# Designing a nanobody against a Nonomuraea histidine kinase

The target was a signal transduction histidine kinase from Nonomuraea, possibly a single domain of it.

Target sequence: MRGGRSLAETLGEDLDEWSARTGITVETWALPDHDVPPRLADGIRRALREALANVERFSRPRVVSVAITVSPSGLRMTVADDGEGTGWELAGLRAVFAELGGRVSANHLPGQGTTLTGVVARAR

Starting nanobody, numbered sequentially along the chain: QVQLVESGGGLVQAGGSLRLSCAASGFTGPPPQVAWYRQAPGKEREWVAAIFVIFGSTKYADSVKGRFTISRDNAKNTVYLQMNSLKPEDTAVYYCYVFDVDEYWGQGTQVTVSA

Computed backbone of the complex, before any changes:
């Protein structure tokens, strides 16, 4: 049976539910345009959850922008917000990306917001 | 191999203009954030402007809003900082910066604004 949602639909629903609960606007710029192996799909969802938790807890923005792509060169996740808060806690995100064989980091621009970028090279 | 090469610095009188360029190579796909920082003698490096390529947005430090413009070439390998109405306070070494999981810095280009 080919029931269920694509990865993109699943991530979109996760974003919509988070946005509705928090009142934070999500601008979605890219989501994966094809399904991926279950371990990678699960890792992407967990990473997104951890990133959004940081946005909610530490940044308190009006808007967060999300782009998640998977290509032959790998996974790339970018989450950027317009919040003034700092002090993101990356341990959970680092753990998820380490399980996927990748890396993640965040950078804050004073008065402009925080940008998280994570990559996994040659993701299956 | 990531490489950042700045150019366009120089000496200019107050009220003048300069255009800085940052040529970037070695990235796999568009980096999420490209920025300019500057460091004046005896001061800490400070952020000046950023462009978020994926989101198509630009941001500026309050001290340069309305005077400086960050932009990107259609070829996407070069980022510019157009600096208008320059003041002596803008005198600094200007650094190109890319954030893409790691941080990458250019070598810097000197801008000197004389009274």
């Amino acid at each position: 049976m080919r029931g269920g949602r694509s990865l993109a639909e699943t991530l979109g629903e996760d974003l919509d539910e988070w946005s509705a609960r928090t009142g934070i606007t999500v601008e979605t710029w890219a989501l994966p345009d094809h399904d991926v192996p279950p371990r990678l799909a699960d890792g992407i969802r967990r990473a997104l959850r951890e990133a959004l938790a940081n946005v909610e807890r530490f940044s308190r923005p009006r808007v967060v922008s999300v782009a998640i792509t998977v290509s032959p060169s790998g996974l790339r996740m970018t989450v950027a917000d317009d919040g003034e808060g700092t002090g993101w806690e990356l341990a959970g995100l680092r753990a998820v990306f380490a399980e996927l064989g990748g890396r993640v980091s965040a950078n804050h621009l004073p008065g402009q917001g925080t940008t998280l970028t994570g990559v996994v090279a040659r993701a299956r | 191999q990531v490489q950042l090469v700045e150019s366009g610095g120089g000496l200019v009188q107050a009220g003048g203009s300069l255009r800085l360029s940052c040529a970037a190579s070695g990235f796999t796909g568009p980096p999420p954030q490209v920025a300019w920082y500057r460091q004046a003698p005896g001061k800490e490096r400070e952020w000046v402007a950023a462009i978020f390529v994926i989101f198509g947005s630009t941001k500026y430090a309050d001290s340069v809003k309305g005077r400086f413009t960050i932009s990107r070439d259609n070829a996407k390998n070069t980022v510019y900082l157009q600096m208008n109405s320059l003041k002596p306070e803008d005198t600094a070494v200007y650094y190109c910066y890319v954030f893409d999981v790691d941080e990458y810095w250019g070598q810097g280009t000197q801008v000197t604004v004389s009274a």

All structures and binding outcomes here were predicted computationally rather than measured.

## Trial 1: P32I and F99I

In the binder, P32 of CDR1 rested on target T117, and F99 of CDR3 covered target S105, A106, N107 and T115. The double mutation was predicted to impair binding, so the starting design remained the parent. I32 additionally reached target R76 and T78, but I99 kept only N107, and binder Q33 lost its hydrogen bonds. A branched side chain probably covered this strand surface less well than a flat ring.

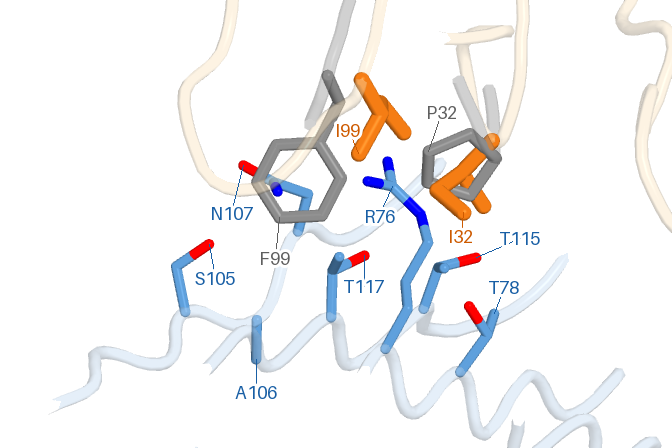
F99I and P32I near target R76, T78, N107 and T117, with old side chains gray, new ones orange and target residues blue. In every panel, a dashed line is a polar contact in that particular model; the text goes by what most predictions agree on, which may be fewer bonds.

## Trial 2: P32A, F55L and V101F

Binder P32 touched target T117, while F55 of CDR2 lay against target W29, S65, T78 and A80. Binder V101 of CDR3 sat among target R103, V104, T117, G118 and V119, its backbone hydrogen-bonded to S105. The calculation strongly disfavored the variant and found no reliable complex. Crowding at position 101 was one possible cause.

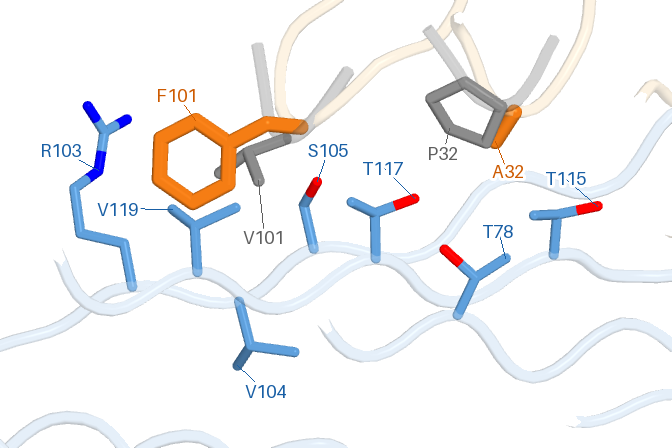
V101F and P32A near target R103, V104, T117 and V119.

## Trial 3: I54F and F99W

Binder I54 of CDR2 touched target T78, and F99 lay across target S105–N107 and T115. Predicted binding was essentially unchanged, and the parent was kept. F54 added target W29 and A67, and W99 extended to L116 and T117, while binder W47 and F52 left target L109. Larger rings apparently fitted, without net benefit.

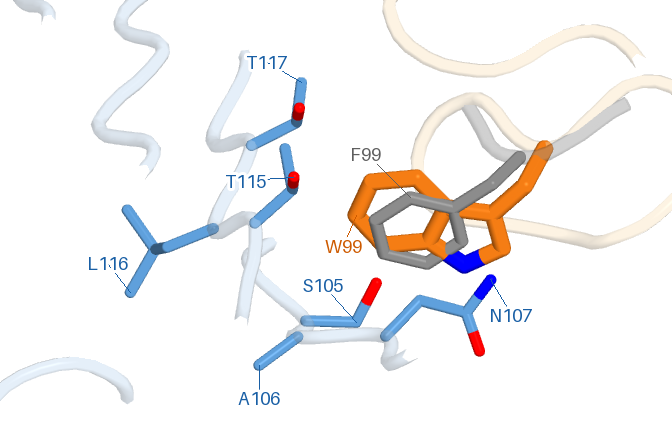
F99W near target S105–N107 and T115–T117.

## Trial 4: F99D and D100Y

Beside the binder's F99, which covered target S105–N107, D100 formed a salt bridge with target R76. This variant was predicted to bind far worse, and its placement was uncertain. Putting a carboxylate where a ring had packed was plausibly costly, although the tyrosine could also have contributed.

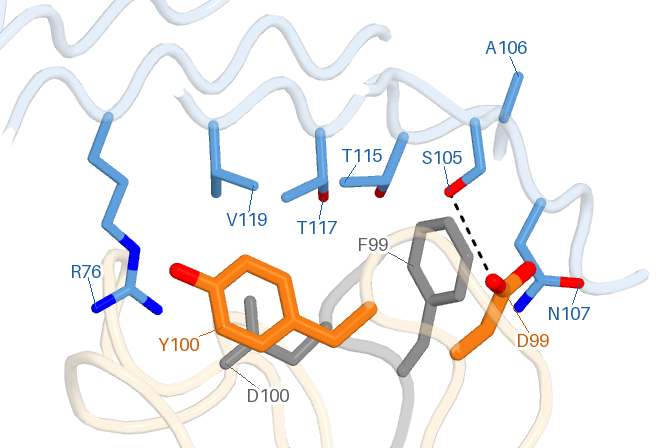
F99D and D100Y near target R76, S105, N107 and T115.

## Trial 5: P32L, F52Y and F55L

Binder P32 contacted target T117, F52 of CDR2 leaned on target L109, and F55 met the patch around target W29. The variant was far inferior by the score. With no dependable structure, the loss could not be traced to any one mutation.

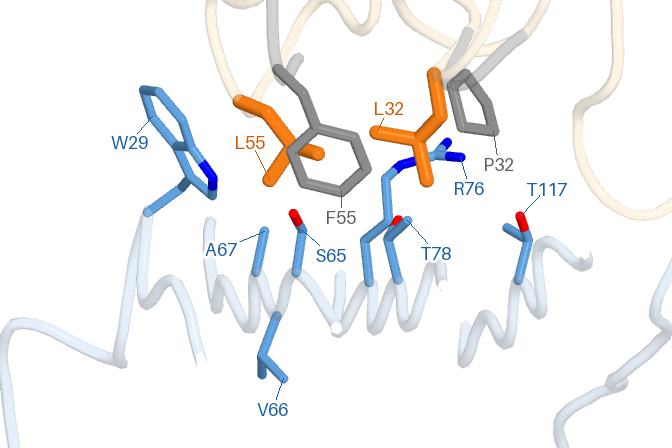
F55L and P32L near target W29, S65, T78 and T117.

## Trial 6: T28G, Y97F and D100G

Binder T28 of CDR1 had no lasting target contact. In CDR3, Y97 hydrogen-bonded to target N107 and D100 paired with target R76. The calculation rated the variant level with the parent, which was retained. F97 only grazed N107, and G100 only brushed target S105 and T117. Neither the hydroxyl nor the salt bridge seemed essential, perhaps because water competes for such polar interactions.

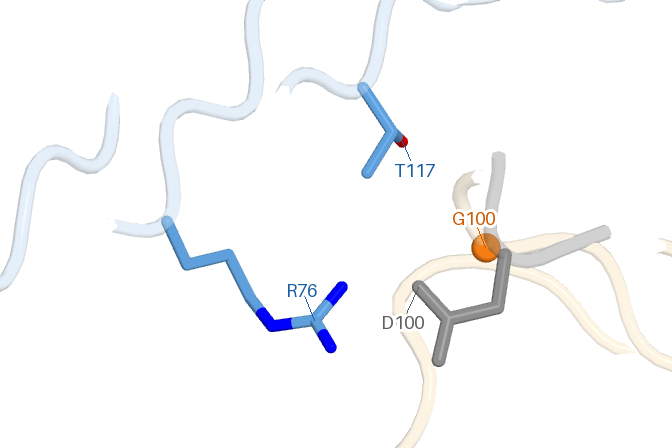
D100G near target R76 and T117.

## Trial 7: P32S

Binder P32, lying against target T117, was mutated alone. Predicted binding hardly moved, and the parent stayed. S32 kept the contact and added a hydrogen bond to T117, which may only have offset the loss of proline's rigidity.

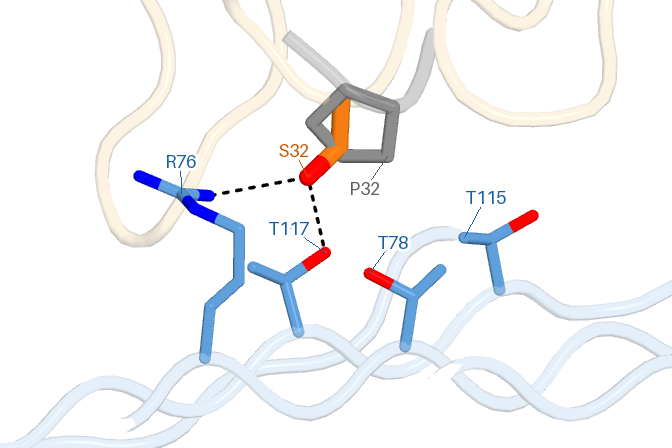
P32S near target R76, T78, T115 and T117.

## Trial 8: F55G, F99V and D102E

Binder F55 and F99 covered the patches around target W29 and N107, respectively, and D102 of CDR3 formed a salt bridge with target R103. These mutations were predicted to impair binding severely, leaving no trustworthy complex. Removing both rings probably sacrificed too much packing, obscuring any effect of the longer acid.

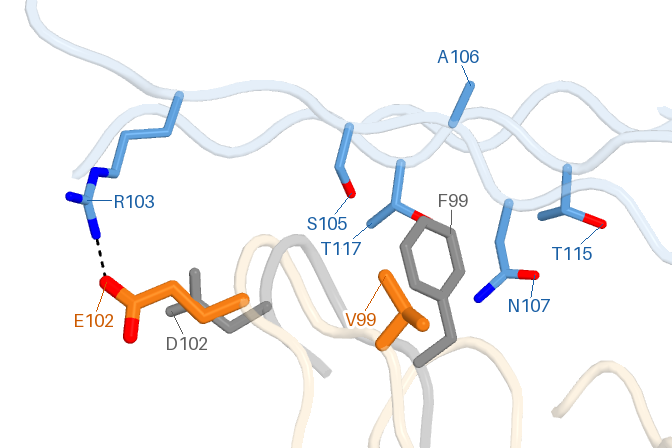
F99V and D102E near target R103, S105, N107 and T115.

## Trial 9: F99Y, D100Y and D102E

In the binder's CDR3, F99 lay on target S105–N107, while D100 and D102 paired with target R76 and R103. The variant was predicted to bind much more weakly and could not be placed reliably. Keeping a ring at 99 was therefore not enough. Its added hydroxyl, the bulk at 100 or the longer acid might each have interfered.

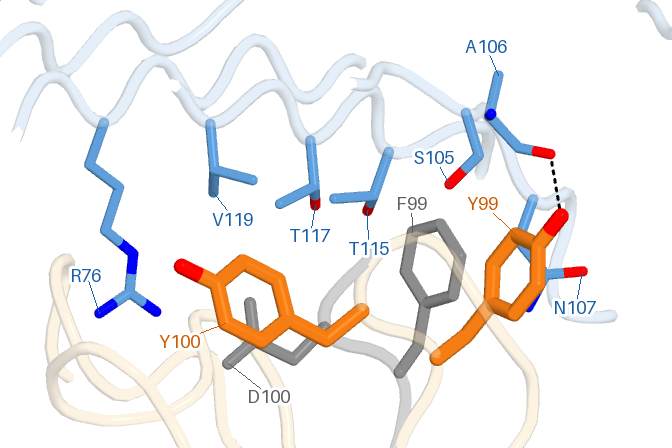
F99Y and D100Y near target R76, S105, N107 and T117.

## Trial 10: F99N and D100W

The mutations replaced binder F99, over target S105–N107, and D100, the partner of target R76. The calculation heavily disfavored the pair and gave no credible binding mode. Since glycine had been tolerated at 100, lost packing at 99 or new bulk at 100 seemed likelier causes than the missing charge.

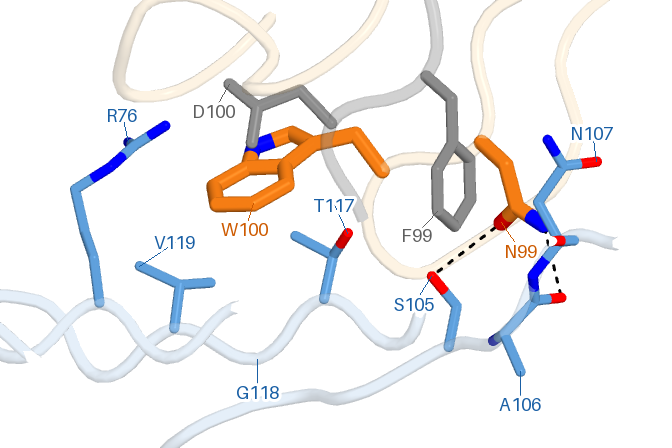
F99N and D100W near target R76, S105, N107 and T117.

## Trial 11: F55K and D100K

Binder F55 rested against target W29, S65, T78 and A80, and D100 faced target R76. Predicted binding was far worse, with no well-defined complex. One lysine may have been repelled by R76, while the other was probably a poor substitute for the nonpolar ring.

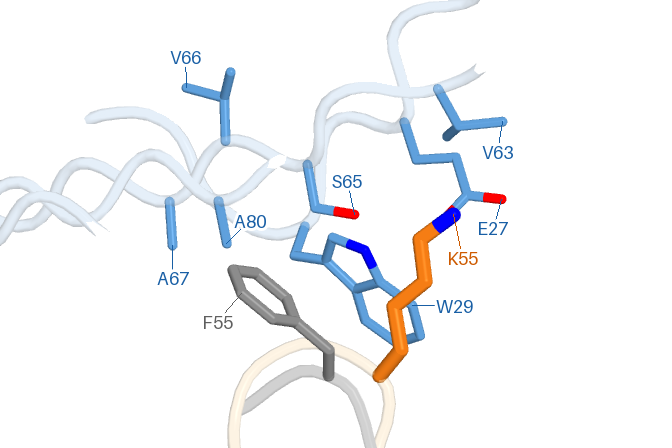
F55K, laid onto the parent's pose, near target W29, S65, A67 and A80.

## Trial 12: F55V and D100E

The same binder residues were mutated, F55 by target W29 and D100 by target R76. The variant was inferior by the score. E100 preserved the salt bridge and touched target T117, but V55 kept only W29, and binder W47 and F52 lost target L109. Valine was probably too short to span its patch.

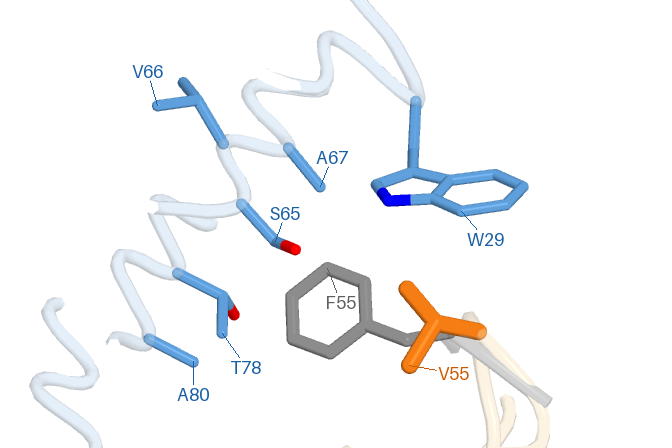
F55V near target W29, S65, T78 and A80.

## Trial 13: P32S and F52Q

Binder P32 sat on target T117, and F52 on target L109. The pair was predicted to improve binding and became the new parent. S32 hydrogen-bonded to target T117, and Q52 to target Q112 and T115. Binder F55 gained target V66 and A67, although W47 and Y60 lost contacts. Because P32S alone had been neutral, the gain pointed to F52Q, at least alongside serine. Its amide probably suited these polar neighbors better than a ring.

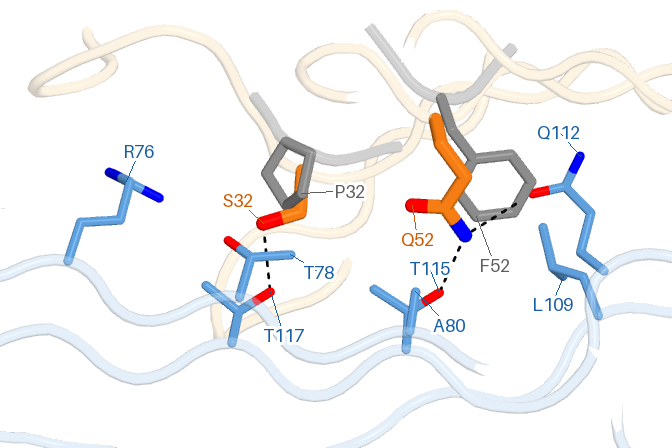
P32S and F52Q near target L109, Q112, T115 and T117.

## Trial 14: Q33V, F55L and G56R

Binder Q33 of CDR1 hydrogen-bonded to target N107, Q112 and T115 and touched L109. F55 covered target W29, S65–A67, T78 and A80, while G56 made no persistent contact. The variant was predicted to bind more tightly, and all three mutations were carried forward.

V33 packed against target N107 and T115, L55 shifted to S65 and A80–D82, and R56 lay against W29. Binder P30 gained a backbone hydrogen bond to target R76 as D100 lost its salt bridge. Arginine, which can stack on tryptophan, may have taken over part of the role of F55. That could explain why F55L was accommodated here, unlike in trials 2 and 5, although no mutation was isolated.

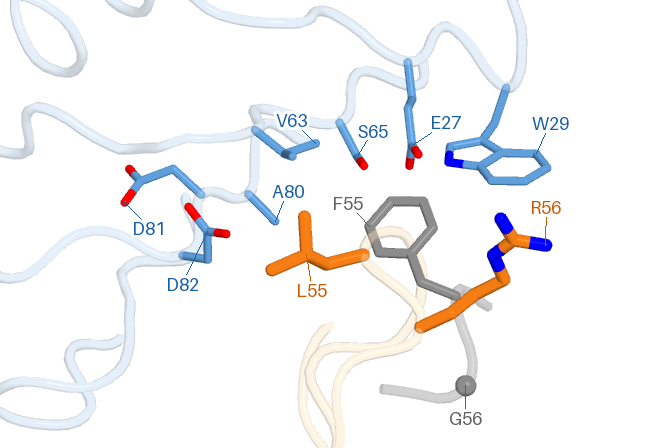
F55L and G56R near target W29, S65, A80 and D82, with the old binder laid onto the new pose.

## Trial 15: Y97L, F99T and V101Y

Binder Y97 hydrogen-bonded to target N107, F99 covered target S105–N107, T115 and T117, and V101 nestled among target R103, V104, T117 and V119. The variant was predicted to bind far worse and had no convincing placement. Two rings had been removed and another put in a valine's place, probably spoiling the fit of CDR3 to the strands.

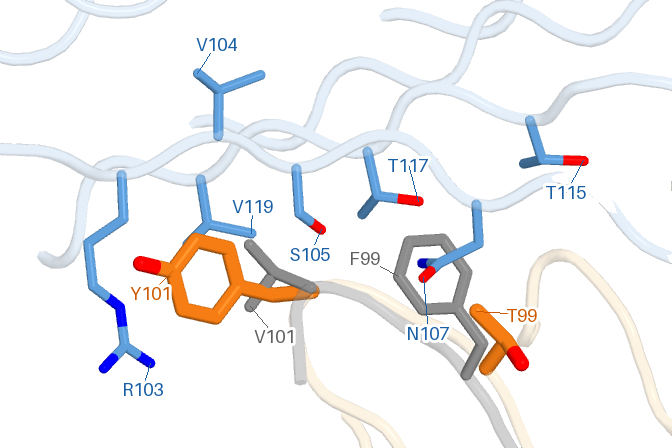
V101Y and F99T near target R103, S105, N107 and V119.

## Trial 16: S32L, I54L and D100T

Binder S32 and the backbone of D100 hydrogen-bonded to target T117. Binder I54 touched target S65, V66, T78 and A80, with a backbone hydrogen bond to W29. The score was about the same, so the parent stood. L54 added packing against target W29 and A67, and T100 kept the backbone bond. L32 traded its hydrogen bond for packing on target T78 and T117, while binder P30 and Q52 lost hydrogen bonds. Gains and losses may have cancelled.

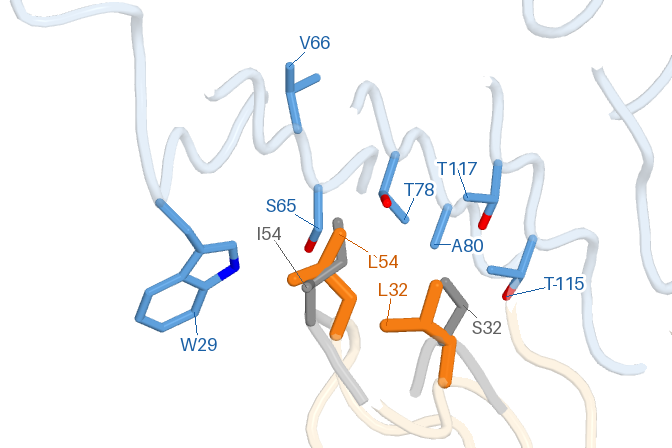
I54L and S32L near target W29, S65, T78 and T117.

## Trial 17: I54L

Binder I54, beside target W29, S65, V66, T78 and A80, was now mutated alone. The calculation favored the variant, which became the parent. L54 kept the backbone bond to W29 and packed against W29, S65–A67 and T78. Binder K59 gained target L109, and Y60 a backbone hydrogen bond to target Q112. Leucine, branching farther from the backbone, probably fitted this patch better. The result suggested that S32L, D100T or both had masked its benefit in trial 16.

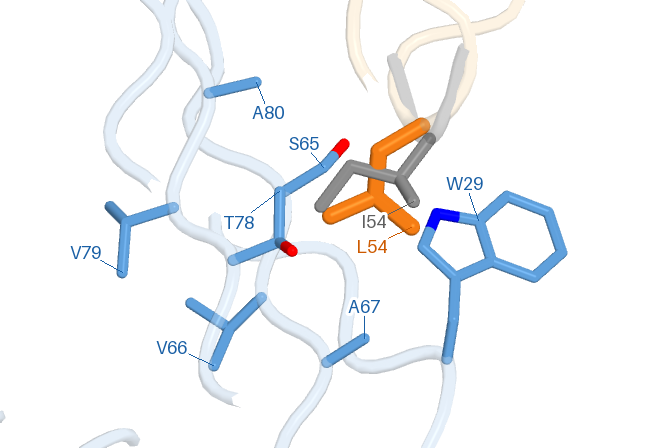
I54L near target W29, S65, V66, A67 and T78.

## Trial 18: S32A, L55F and F99N

Binder S32 hydrogen-bonded to target R76 and T117, L55 touched target S65 and A80–D82, and F99 covered target S105–N107, T115 and T117. The mutations were predicted to impair binding greatly and were discarded. F55 returned to the W29 patch, but A32 made only glancing contacts and N99 kept only N107. Losing the hydroxyl at 32 and the ring at 99 probably both mattered.

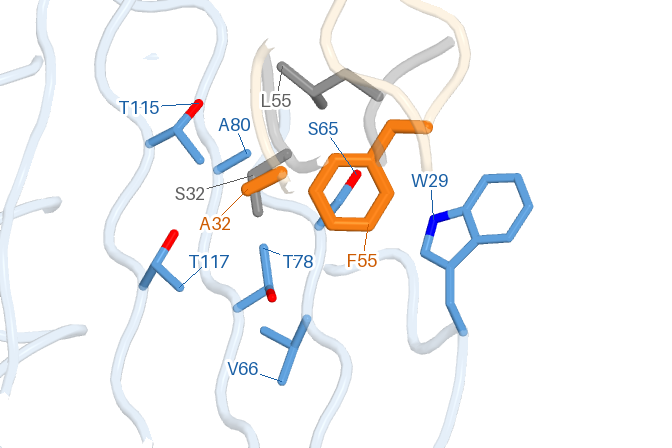
L55F and S32A near target W29, S65, T78 and T117.

## The best design and what the target wants

The best design came from trial 17 and carried P32S, Q33V, F52Q, I54L, F55L and G56R. It was predicted to bind far better than the starting nanobody, with a confidently modelled interface.

Final sequence: QVQLVESGGGLVQAGGSLRLSCAASGFTGPPSVVAWYRQAPGKEREWVAAIQVLLRSTKYADSVKGRFTISRDNAKNTVYLQMNSLKPEDTAVYYCYVFDVDEYWGQGTQVTVSA

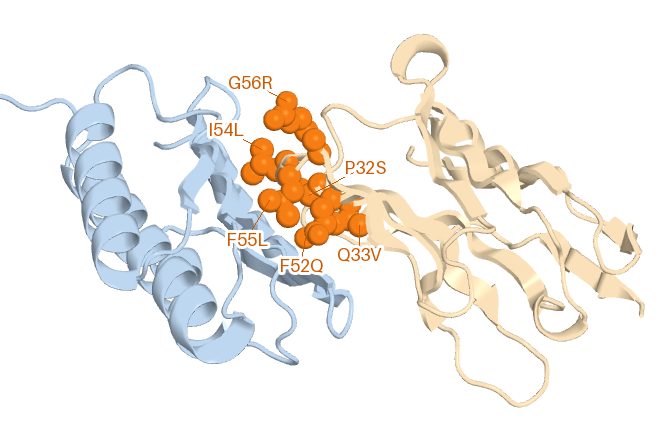
The whole final complex, with the target pale blue, the binder pale orange and side chains that differ from the start as orange spheres.

The predictions favored a CDR3 lying closely along the target's strands, with binder F99 over target S105–N107, T115 and T117, a compact V101 beside target V104 and V119, and D102 paired with target R103. Tryptophan was the only replacement at 99 seen without a predicted loss. The R76 salt bridge from binder position 100 appeared dispensable.

In CDR2, the calculation favored leucine at 54 against target W29 and S65–A67, and glutamine at 52 for hydrogen bonds to target T115 and the D81 backbone. L55 and R56 were favored as a set with V33. In CDR1, a small hydroxyl-bearing S32 suited target R76 and T117 in the final model, while framework W47 packed against target L109 and Q112.

The predictions argued against small or polar residues at binder position 99, rings at 101, rings or lysine at 100, and glycine, valine or lysine at 55. Each was tried only alongside other mutations, so these cautions remain inferences.